How does a small helical protein get a grip on a surface made largely of loops? Loops offer backbone groups that need hydrogen-bond partners, and here they come mixed with greasy side chains and charged ones, so a binder has to answer several kinds of chemistry in a small space. Our target is NGG1p interacting factor NIF3 from the Microgenomates group, possibly just one domain of it. Every structure and outcome we discuss is a model's prediction, and none comes from an experiment.

Here is the target: MKYKLCIFAPDNPKMIERLIDVASQAGAGVMGKYSHCAFITKGVGTWKSEKGAHPFIGKVGETSTETEVKIEMICFTDSITDVVRAIREVHPYEEPAIDFWKLEE

And here is the starting design, an 84-residue minibinder: SRREEIRDRARRLVNALIVIGAEEAELRELYREVARGSSGSKRVAFAIIRELMRAAAAANPGDEFISRVFESYEAQLDELEREL

Modelled complex:
């Protein structure tokens, strides 16, 4: 049983490499004899920092628009909890979007 | 809990410093000092943090990503120091 894992992050090479590394060390992105397998899509993130927020980028009361990446990795069900925990340990966002959904077969 | 929230914010601050170019090994001690919350060592830790952020911005003139991170934390650092 496998999940497709999506991690949203700043479009920053060091952060992308670090996120993939911690995720793969915890079990994501393993395909046969290959580890650190990921697909990366560049896009634009938008959000509004509300009262009480402490954003990595942004100002309370304002809408932010930033170049971001979506990092996609395969992850077995047995590993997903450890993988999500590892990602949160290194992610700079206060509320990182980390999504996963079940794959058929 | 309040203590867990303090540790989470300290961790995210260290992660932000890593993104802008600080070495992870050098930041481990800063994390411990910020997370402990002692007023004397906290003040020194935040002085170092401000210096690291200013140095990153100065070393990367025209890097809009680093500039935006710096601007976000410039507005927050006094609040973070009081809260942590």
């Amino acid at each position: 049983m496998k999940y497709k894992l999506c991690i949203f992050a700043p479009d920053n090479p060091k952060m992308i490499e670090r996120l993939i590394d911690v995720a793969s060390q915890a079990g994501a992105g393993v395909m046969g004899k290959y580890s650190h397998c990921a697909f990366i899509t560049k896009g634009v993130g938008t959000w509004k920092s509300e009262k009480g927020a402490h954003p990595f980028i942004g100002k309370v009361g304002e809408t932010s628009t930033e170049t971001e990446v979506k990092i996609e990795m395969i992850c077995f069900t047995d590993s997903i909890t450890d993988v999500v925990r590892a990602i949160r340990e290194v992610h700079p966002y206060e509320e990182p979007a980390i999504d996963f959904w079940k794959l058929e077969e | 809990s309040r203590r867990e929230e303090i540790r989470d914010r300290a961790r995210r601050l260290v992660n932000a410093l890593i993104v802008i170019g600080a070495e992870e090994a050098e930041l481990r001690e800063l994390y411990r000092e910020v997370a402990r919350g002692s007023s004397g060592s906290k003040r020194v830790a935040f002085a170092i943090i401000r210096e690291l952020m200013r140095a990153a911005a100065a070393a990367n003139p025209g890097d809009e990503f680093i500039s935006r991170v710096f601007e976000s934390y410039e507005a927050q650092l006094d609040e973070l120091e009081r809260e942590l």

The binder meets the target with helices 1 and 4. Its Ala16, Val19, Phe65 and Val69 gather around the target's Phe56, while its Arg12 and Arg68 pair with glutamates. In each round a script makes one substitution in the best design so far, which we call the template. The substituted residue is always the binder's.

We begin with methionine in place of Val19, and the design is a far poorer predicted binder. On helix 1, the valine nestles among the target's Asn12, Met15, Phe56 and Pro92. With methionine, the complex can no longer be modelled reliably, so we have no new contacts to read. Perhaps the longer chain does not fit.

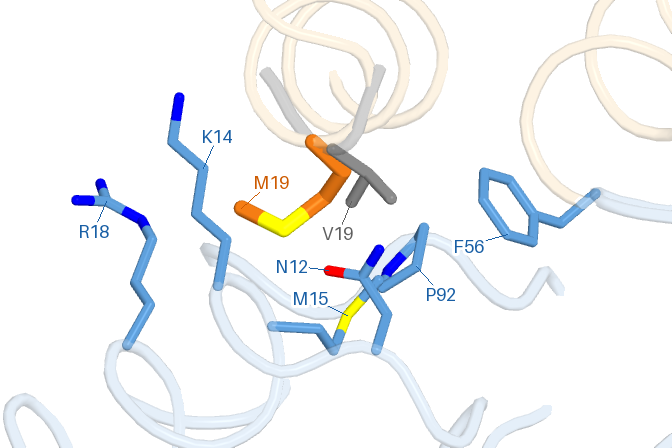
Methionine in place of Val19 near the target's Asn12, Met15, Phe56 and Pro92, with the old side chain gray, the new one orange and target residues blue. Here and below, any dashes link polar atoms that lie close in one sampled model; a bond that most other predictions lack is treated as absent in the text.

Round two puts leucine in place of Glu33, giving a better predicted binder that becomes the template. Neither residue, on helix 2, keeps in touch with the target. Elsewhere, the binder's Arg11 gains hydrogen bonds to the backbone of target Arg88 and Glu89, and its Ile18 reaches target Met15. The binder's Asn15 loses its bond to target Val90, and its Phe65 leaves target Pro10 and Asn12. Leucine may help the binder's own fold, but this mixed exchange does not explain the gain.

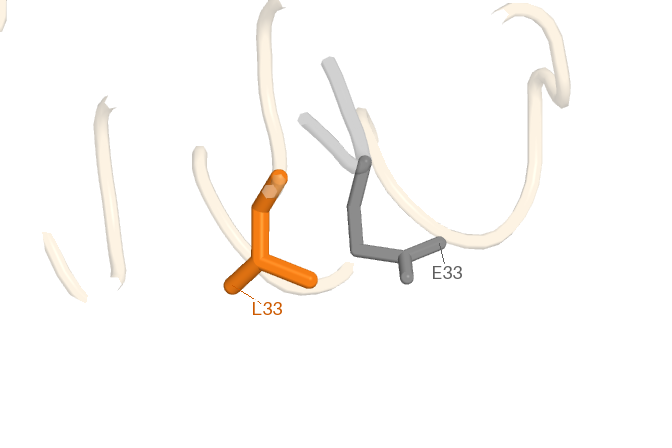
Leucine in place of Glu33, with no target residue close enough to draw.

With glutamate in place of Arg9, we expect a much weaker binder. The arginine, on helix 1, lies against the target's His54 and hydrogen-bonds to it; glutamate only grazes it. The binder's Ser72 picks up a bond to the backbone of target Phe56, yet the loss of arginine's reach and donor groups seems to matter more.

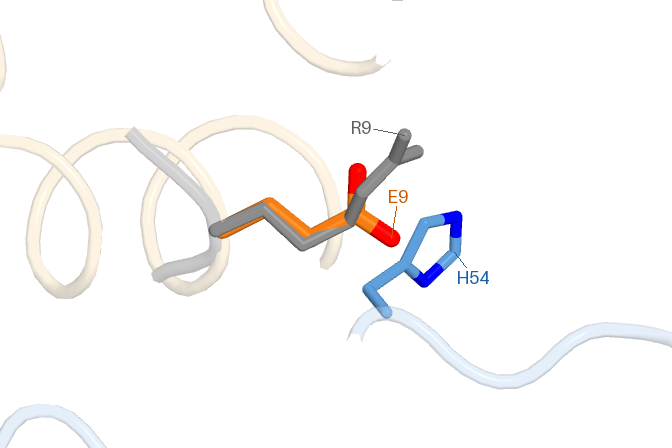
Glutamate in place of Arg9, beside the target's His54.

Alanine in place of Ser72 leaves the score essentially unchanged. From helix 4, the serine hydrogen-bonds to the backbone of the target's Pro55, whereas alanine just brushes the loop from Pro55 to Gly58. That bond appears dispensable, perhaps because water serves the backbone about as well. We keep the serine.

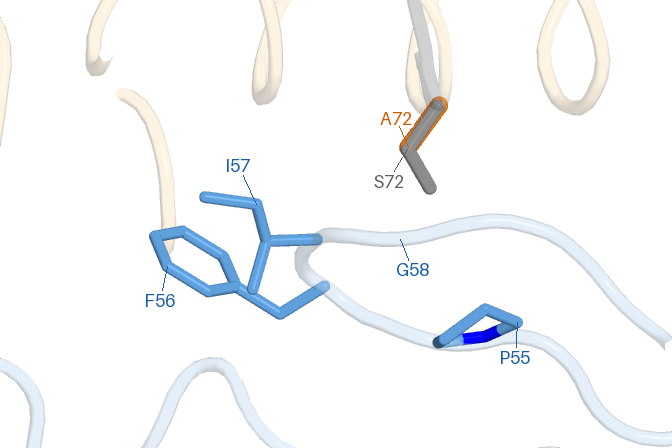
Alanine in place of Ser72, along the target's Pro55, Phe56, Ile57 and Gly58.

Next comes proline in place of Ala16, which is far inferior by the score. Alanine's methyl group rests on the target's Phe56, and with proline no dependable arrangement of the two proteins emerges. Proline lacks the amide hydrogen that a helix relies on, so it probably distorts helix 1 right at the interface.

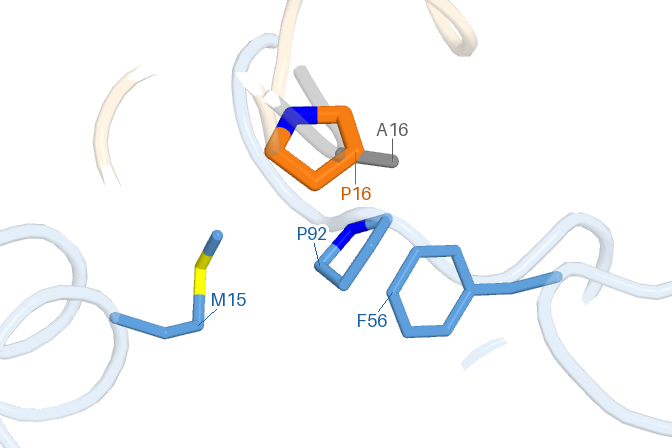
Proline in place of Ala16, near the target's Met15, Phe56 and Pro92.

In round six, tyrosine in place of Val69 makes a poorer predicted binder. Valine reaches from helix 4 to both Phe56 and Ile57 of the target, but tyrosine touches only Phe56. A compact branched group seems to fit this hydrophobic pair better than a long, flat ring.

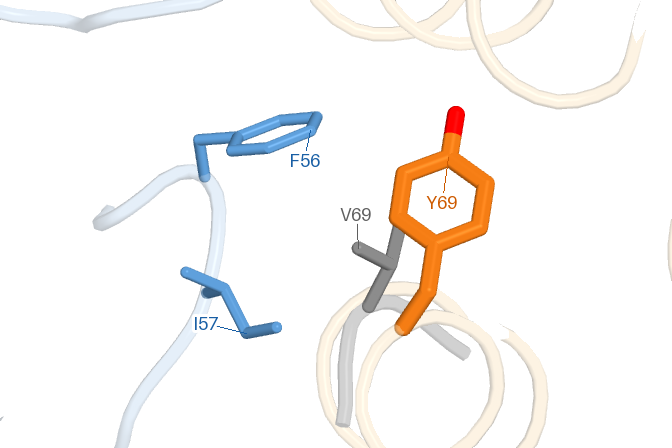
Tyrosine in place of Val69, beside the target's Phe56 and Ile57.

Isoleucine in place of Gln76 is expected to give a much weaker binder. This helix 4 glutamine leans on the target's His54 and hydrogen-bonds to the backbone of Pro55. The isoleucine design has no trustworthy modelled position on the target. Its side chain cannot make that bond, which may be what unsettles the complex.

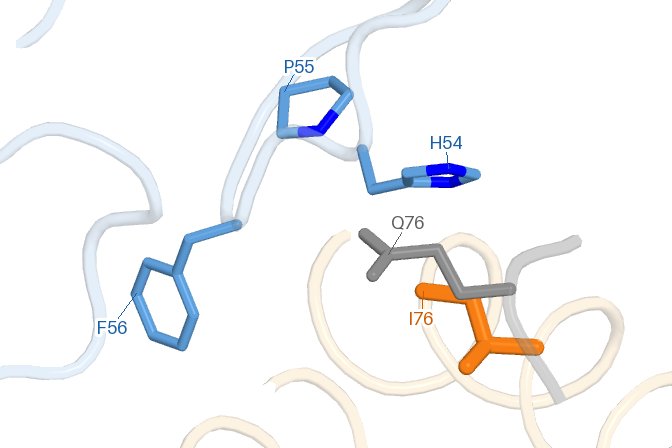
Isoleucine in place of Gln76, near the target's His54, Pro55 and Phe56.

Now we put leucine in place of Ser72, and the result is inferior by the score. Leucine exchanges the hydrogen bond for nonpolar contact with the target's Pro55, Phe56 and Ile57, and the binder's Asn15 regains its bond to target Val90. Since alanine gives up the same serine bond at no evident cost, bulk is the likelier problem.

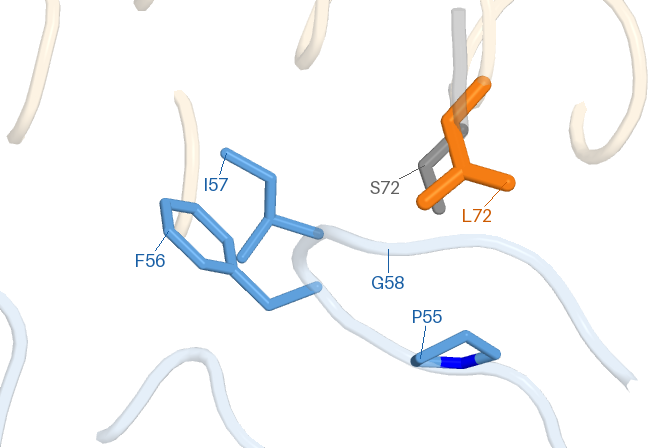
Leucine in place of Ser72, along the target's Pro55, Phe56, Ile57 and Gly58.

Tryptophan in place of Ile18 yields a poorer predicted binder. From helix 1, isoleucine meets Lys14, Met15 and Arg18 on a target helix. Tryptophan retains the latter two and loses Lys14. The big, rigid ring may follow this surface less well than an aliphatic side chain does.

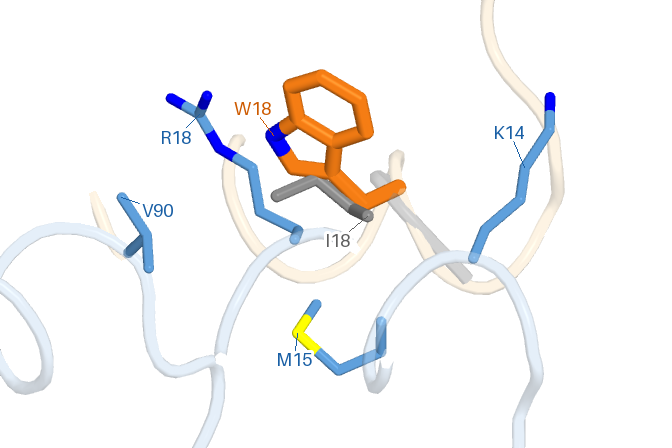
Tryptophan in place of Ile18, near the target's Lys14, Met15, Arg18 and Val90.

Round ten brings aspartate in place of Asn15, and we expect a far weaker binder. This helix 1 asparagine hydrogen-bonds to the backbone of the target's Glu89 and His91 and sits against Val90, His91 and Pro92. Aspartate keeps only the Val90 contact, and the binder's Ile18 also slips off target Arg18. The shapes are nearly identical, so chemistry is the probable cause: an amide can donate hydrogen bonds to backbone carbonyls, and a carboxylate cannot.

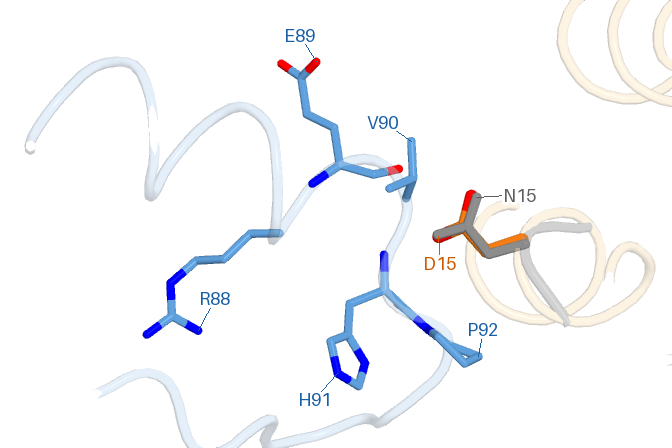
Aspartate in place of Asn15, facing the target's Glu89, Val90, His91 and Pro92.

With tryptophan in place of Arg12, the design is inferior by the score. The arginine, again on helix 1, forms a salt bridge with the target's Glu94. Tryptophan still touches that glutamate but has no charge to offer it, which plausibly accounts for the decline. The binder's Arg11 also loses its bond to target Arg88.

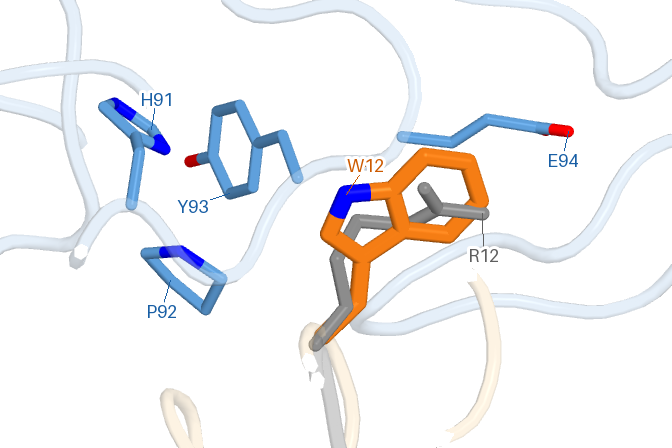
Tryptophan in place of Arg12, near the target's Pro92, Tyr93 and Glu94.

What about tyrosine in place of Arg12? It is a far poorer predicted binder than the template. Once more the ring touches target Glu94, the salt bridge goes, and the bond from binder Arg11 to target Arg88 goes with it. Both results suggest a need for positive charge, though the contacts do not say why tyrosine fares worse than tryptophan.

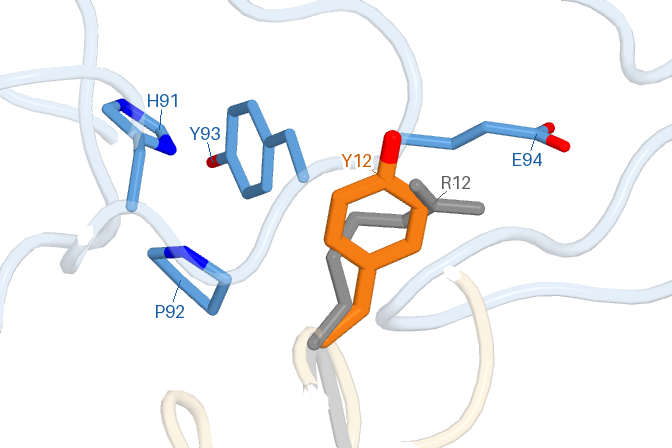
Tyrosine in place of Arg12, near the target's Pro92, Tyr93 and Glu94.

Tyrosine in place of Val19 comes out far inferior by the score. It keeps the contact and backbone hydrogen bond that valine has with the target's Asn12, but trades Met15 and Phe56 for Pro10. The binder's Asn15 also leaves target Pro92, and its Ile18 leaves target Lys14. Taken with methionine, this points to a space too tight for larger side chains.

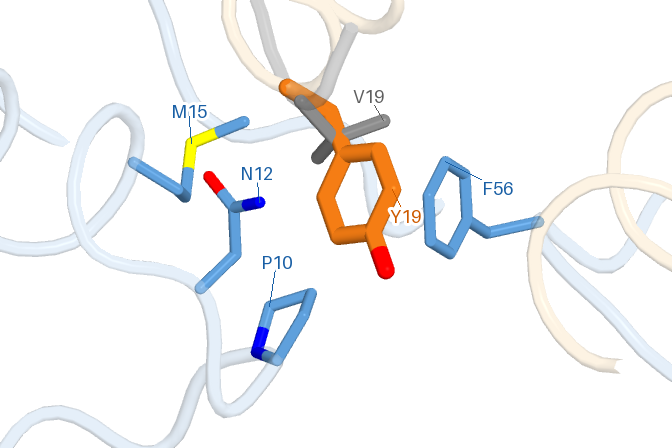
Tyrosine in place of Val19, among the target's Pro10, Asn12, Met15 and Phe56.

In round fourteen, aspartate in place of Glu71 is about level with the template as a predicted binder. Glutamate extends from helix 4 to a salt bridge with the target's Lys59, while the shorter aspartate makes no lasting contact. This pair seems to contribute little, as is common for exposed charges. The glutamate stays.

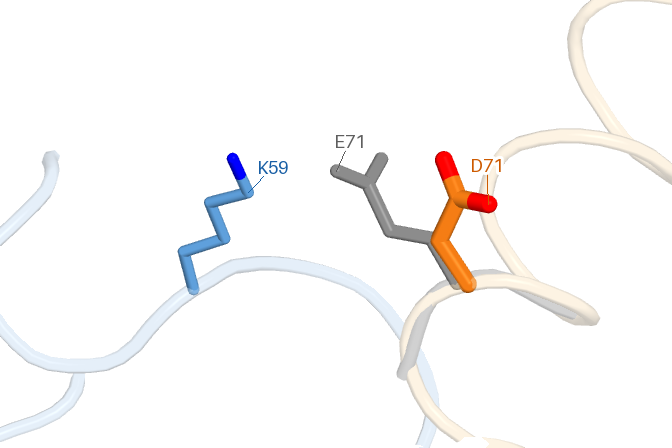
Aspartate in place of Glu71, with the target's Lys59.

Lysine in place of Arg68 makes no appreciable difference to the score. Either residue, on helix 4, lies along the target's Ile57 and forms a salt bridge with Glu66. A long chain with a positive tip is apparently enough, and the template keeps its arginine.

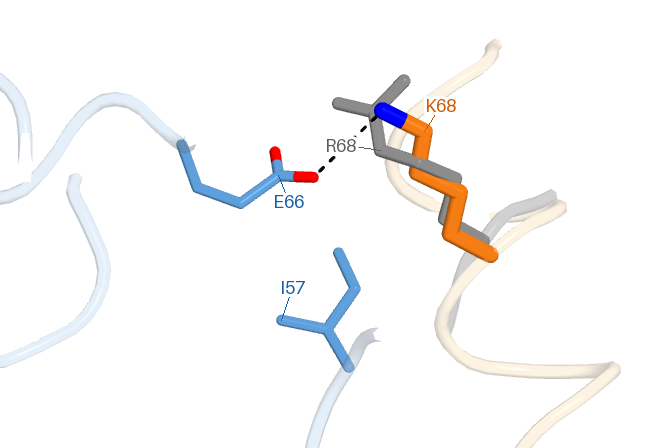
Lysine in place of Arg68, beside the target's Ile57 and Glu66.

When we put glutamate in place of Phe65, the expected result is a weaker binder. This helix 4 ring covers the target's Phe56 and Ile57; glutamate leaves both and only skims Pro10 and Asn12. The binder's Asn15 regains its bond to target Val90, while its Arg11 loses the one to target Arg88. A carboxylate is presumably a poor partner for this greasy patch.

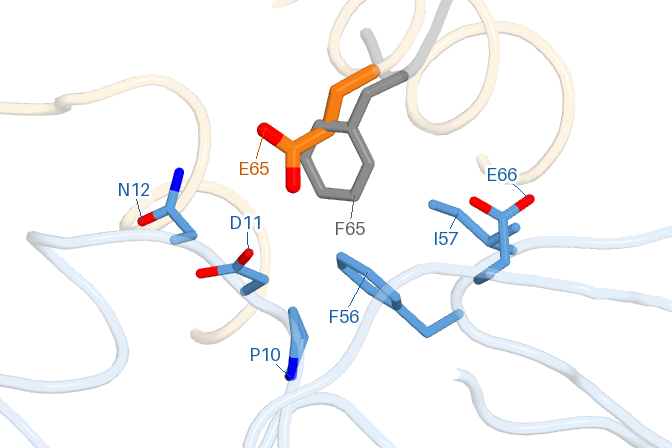
Glutamate in place of Phe65, near the target's Pro10, Asn12, Phe56 and Ile57.

Valine in place of Arg68 is a poorer predicted binder. It still touches the target's Ile57, and the binder's Ser72 gains a bond to the backbone of target Phe56, but the salt bridge to Glu66 is gone. Because lysine preserves both the bridge and the score, charge is probably what counts.

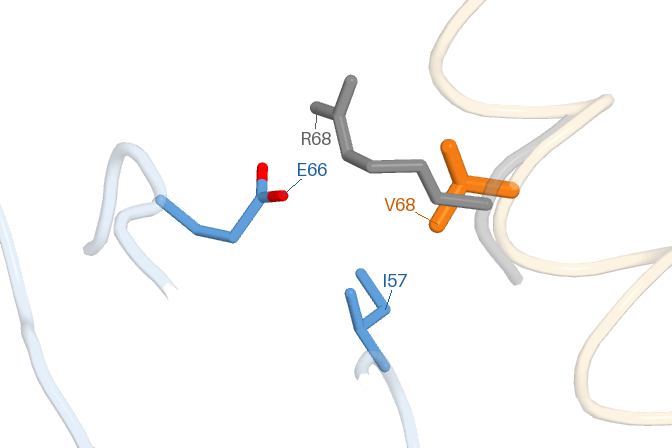
Valine in place of Arg68, beside the target's Ile57 and Glu66.

Valine in place of Ile20 is on a par with the template by the score, and we do not carry it forward. Neither residue holds a contact with the target from this spot on helix 1. The binder's Asn15 recovers its bond to target Val90, to no apparent benefit.

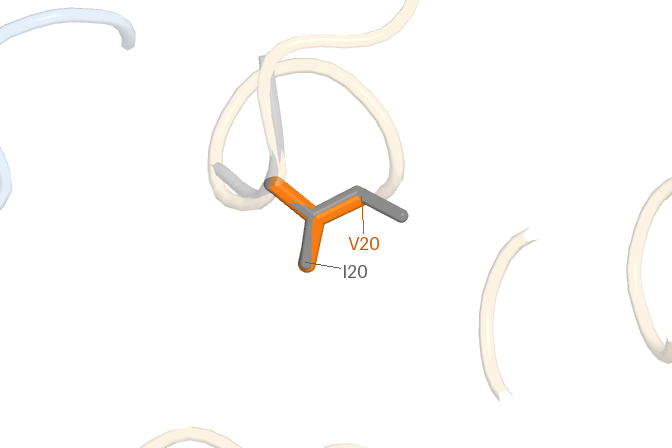
Valine in place of Ile20, with no target residue close enough to draw.

Round nineteen puts valine in place of Tyr73, and this design, expected to be a much stronger binder, becomes the template. The tyrosine on helix 4 only grazes the target's Phe56, and valine has no persistent contact at all. Yet the binder's Phe65 recovers target Pro10 and Asn12, and its Ser72 gains a bond to the backbone of Phe56. Meanwhile its Arg11 lets go of target Arg88, and its Ile18 of target Lys14. Removing the ring may let helix 4 settle more comfortably, although the contacts alone do not establish that.

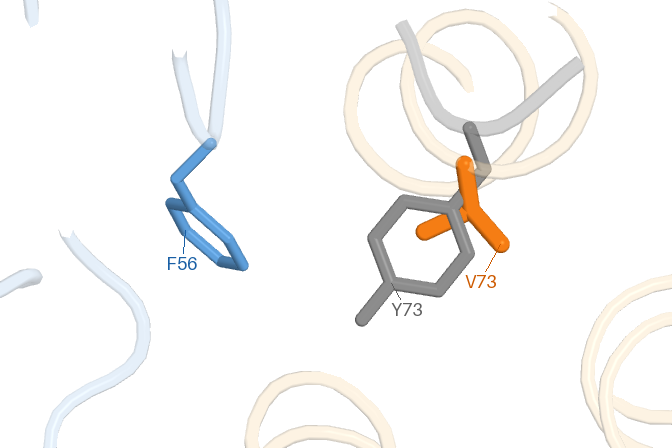
Valine in place of Tyr73, near the target's Phe56.

The best design overall therefore carries leucine in place of Glu33 and valine in place of Tyr73. It is a far better predicted binder than the starting design, and its interface is modelled with confidence.

Its sequence is: SRREEIRDRARRLVNALIVIGAEEAELRELYRLVARGSSGSKRVAFAIIRELMRAAAAANPGDEFISRVFESVEAQLDELEREL

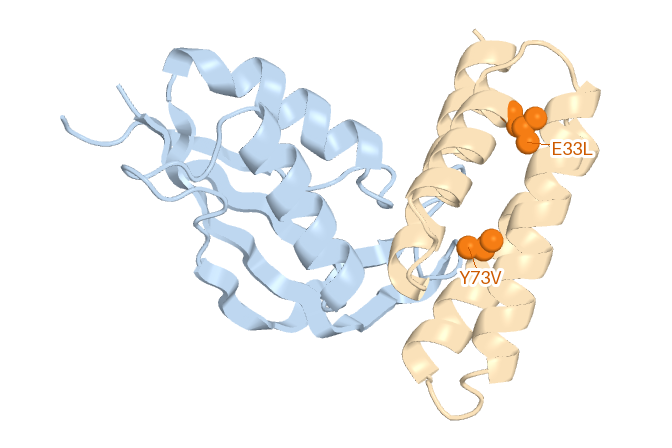
The whole final complex, with the target pale blue, the binder pale orange and the side chains that differ from the start as orange spheres.

So what does this target want? The predictions favor a closely fitted hydrophobic group around its Phe56 and Ile57: alanine at binder position 16, valine at 19 and 69, and phenylalanine at 65, with isoleucine at 18 against the neighboring target helix. Around these, they favor hydrogen-bond donors, with the binder's Asn15 facing the backbone of target Glu89 and His91, and its Arg9 and Gln76 engaging target His54 and Pro55. They also favor positive charges, arginine at 12 for the target's Glu94 and arginine or lysine at 68 for its Glu66.

The things to avoid, on these predictions, are extra bulk at binder positions 18, 19, 69 and 72, acids at 9, 15 and 65, uncharged residues at 12 and 68, isoleucine at 76, and proline within helix 1. Both predicted gains come from residues with no lasting target contact of their own, leucine at 33 and the smaller valine at 73. The predictions thus favor preserving the side chains that carry the interface while adjusting those beside and behind them.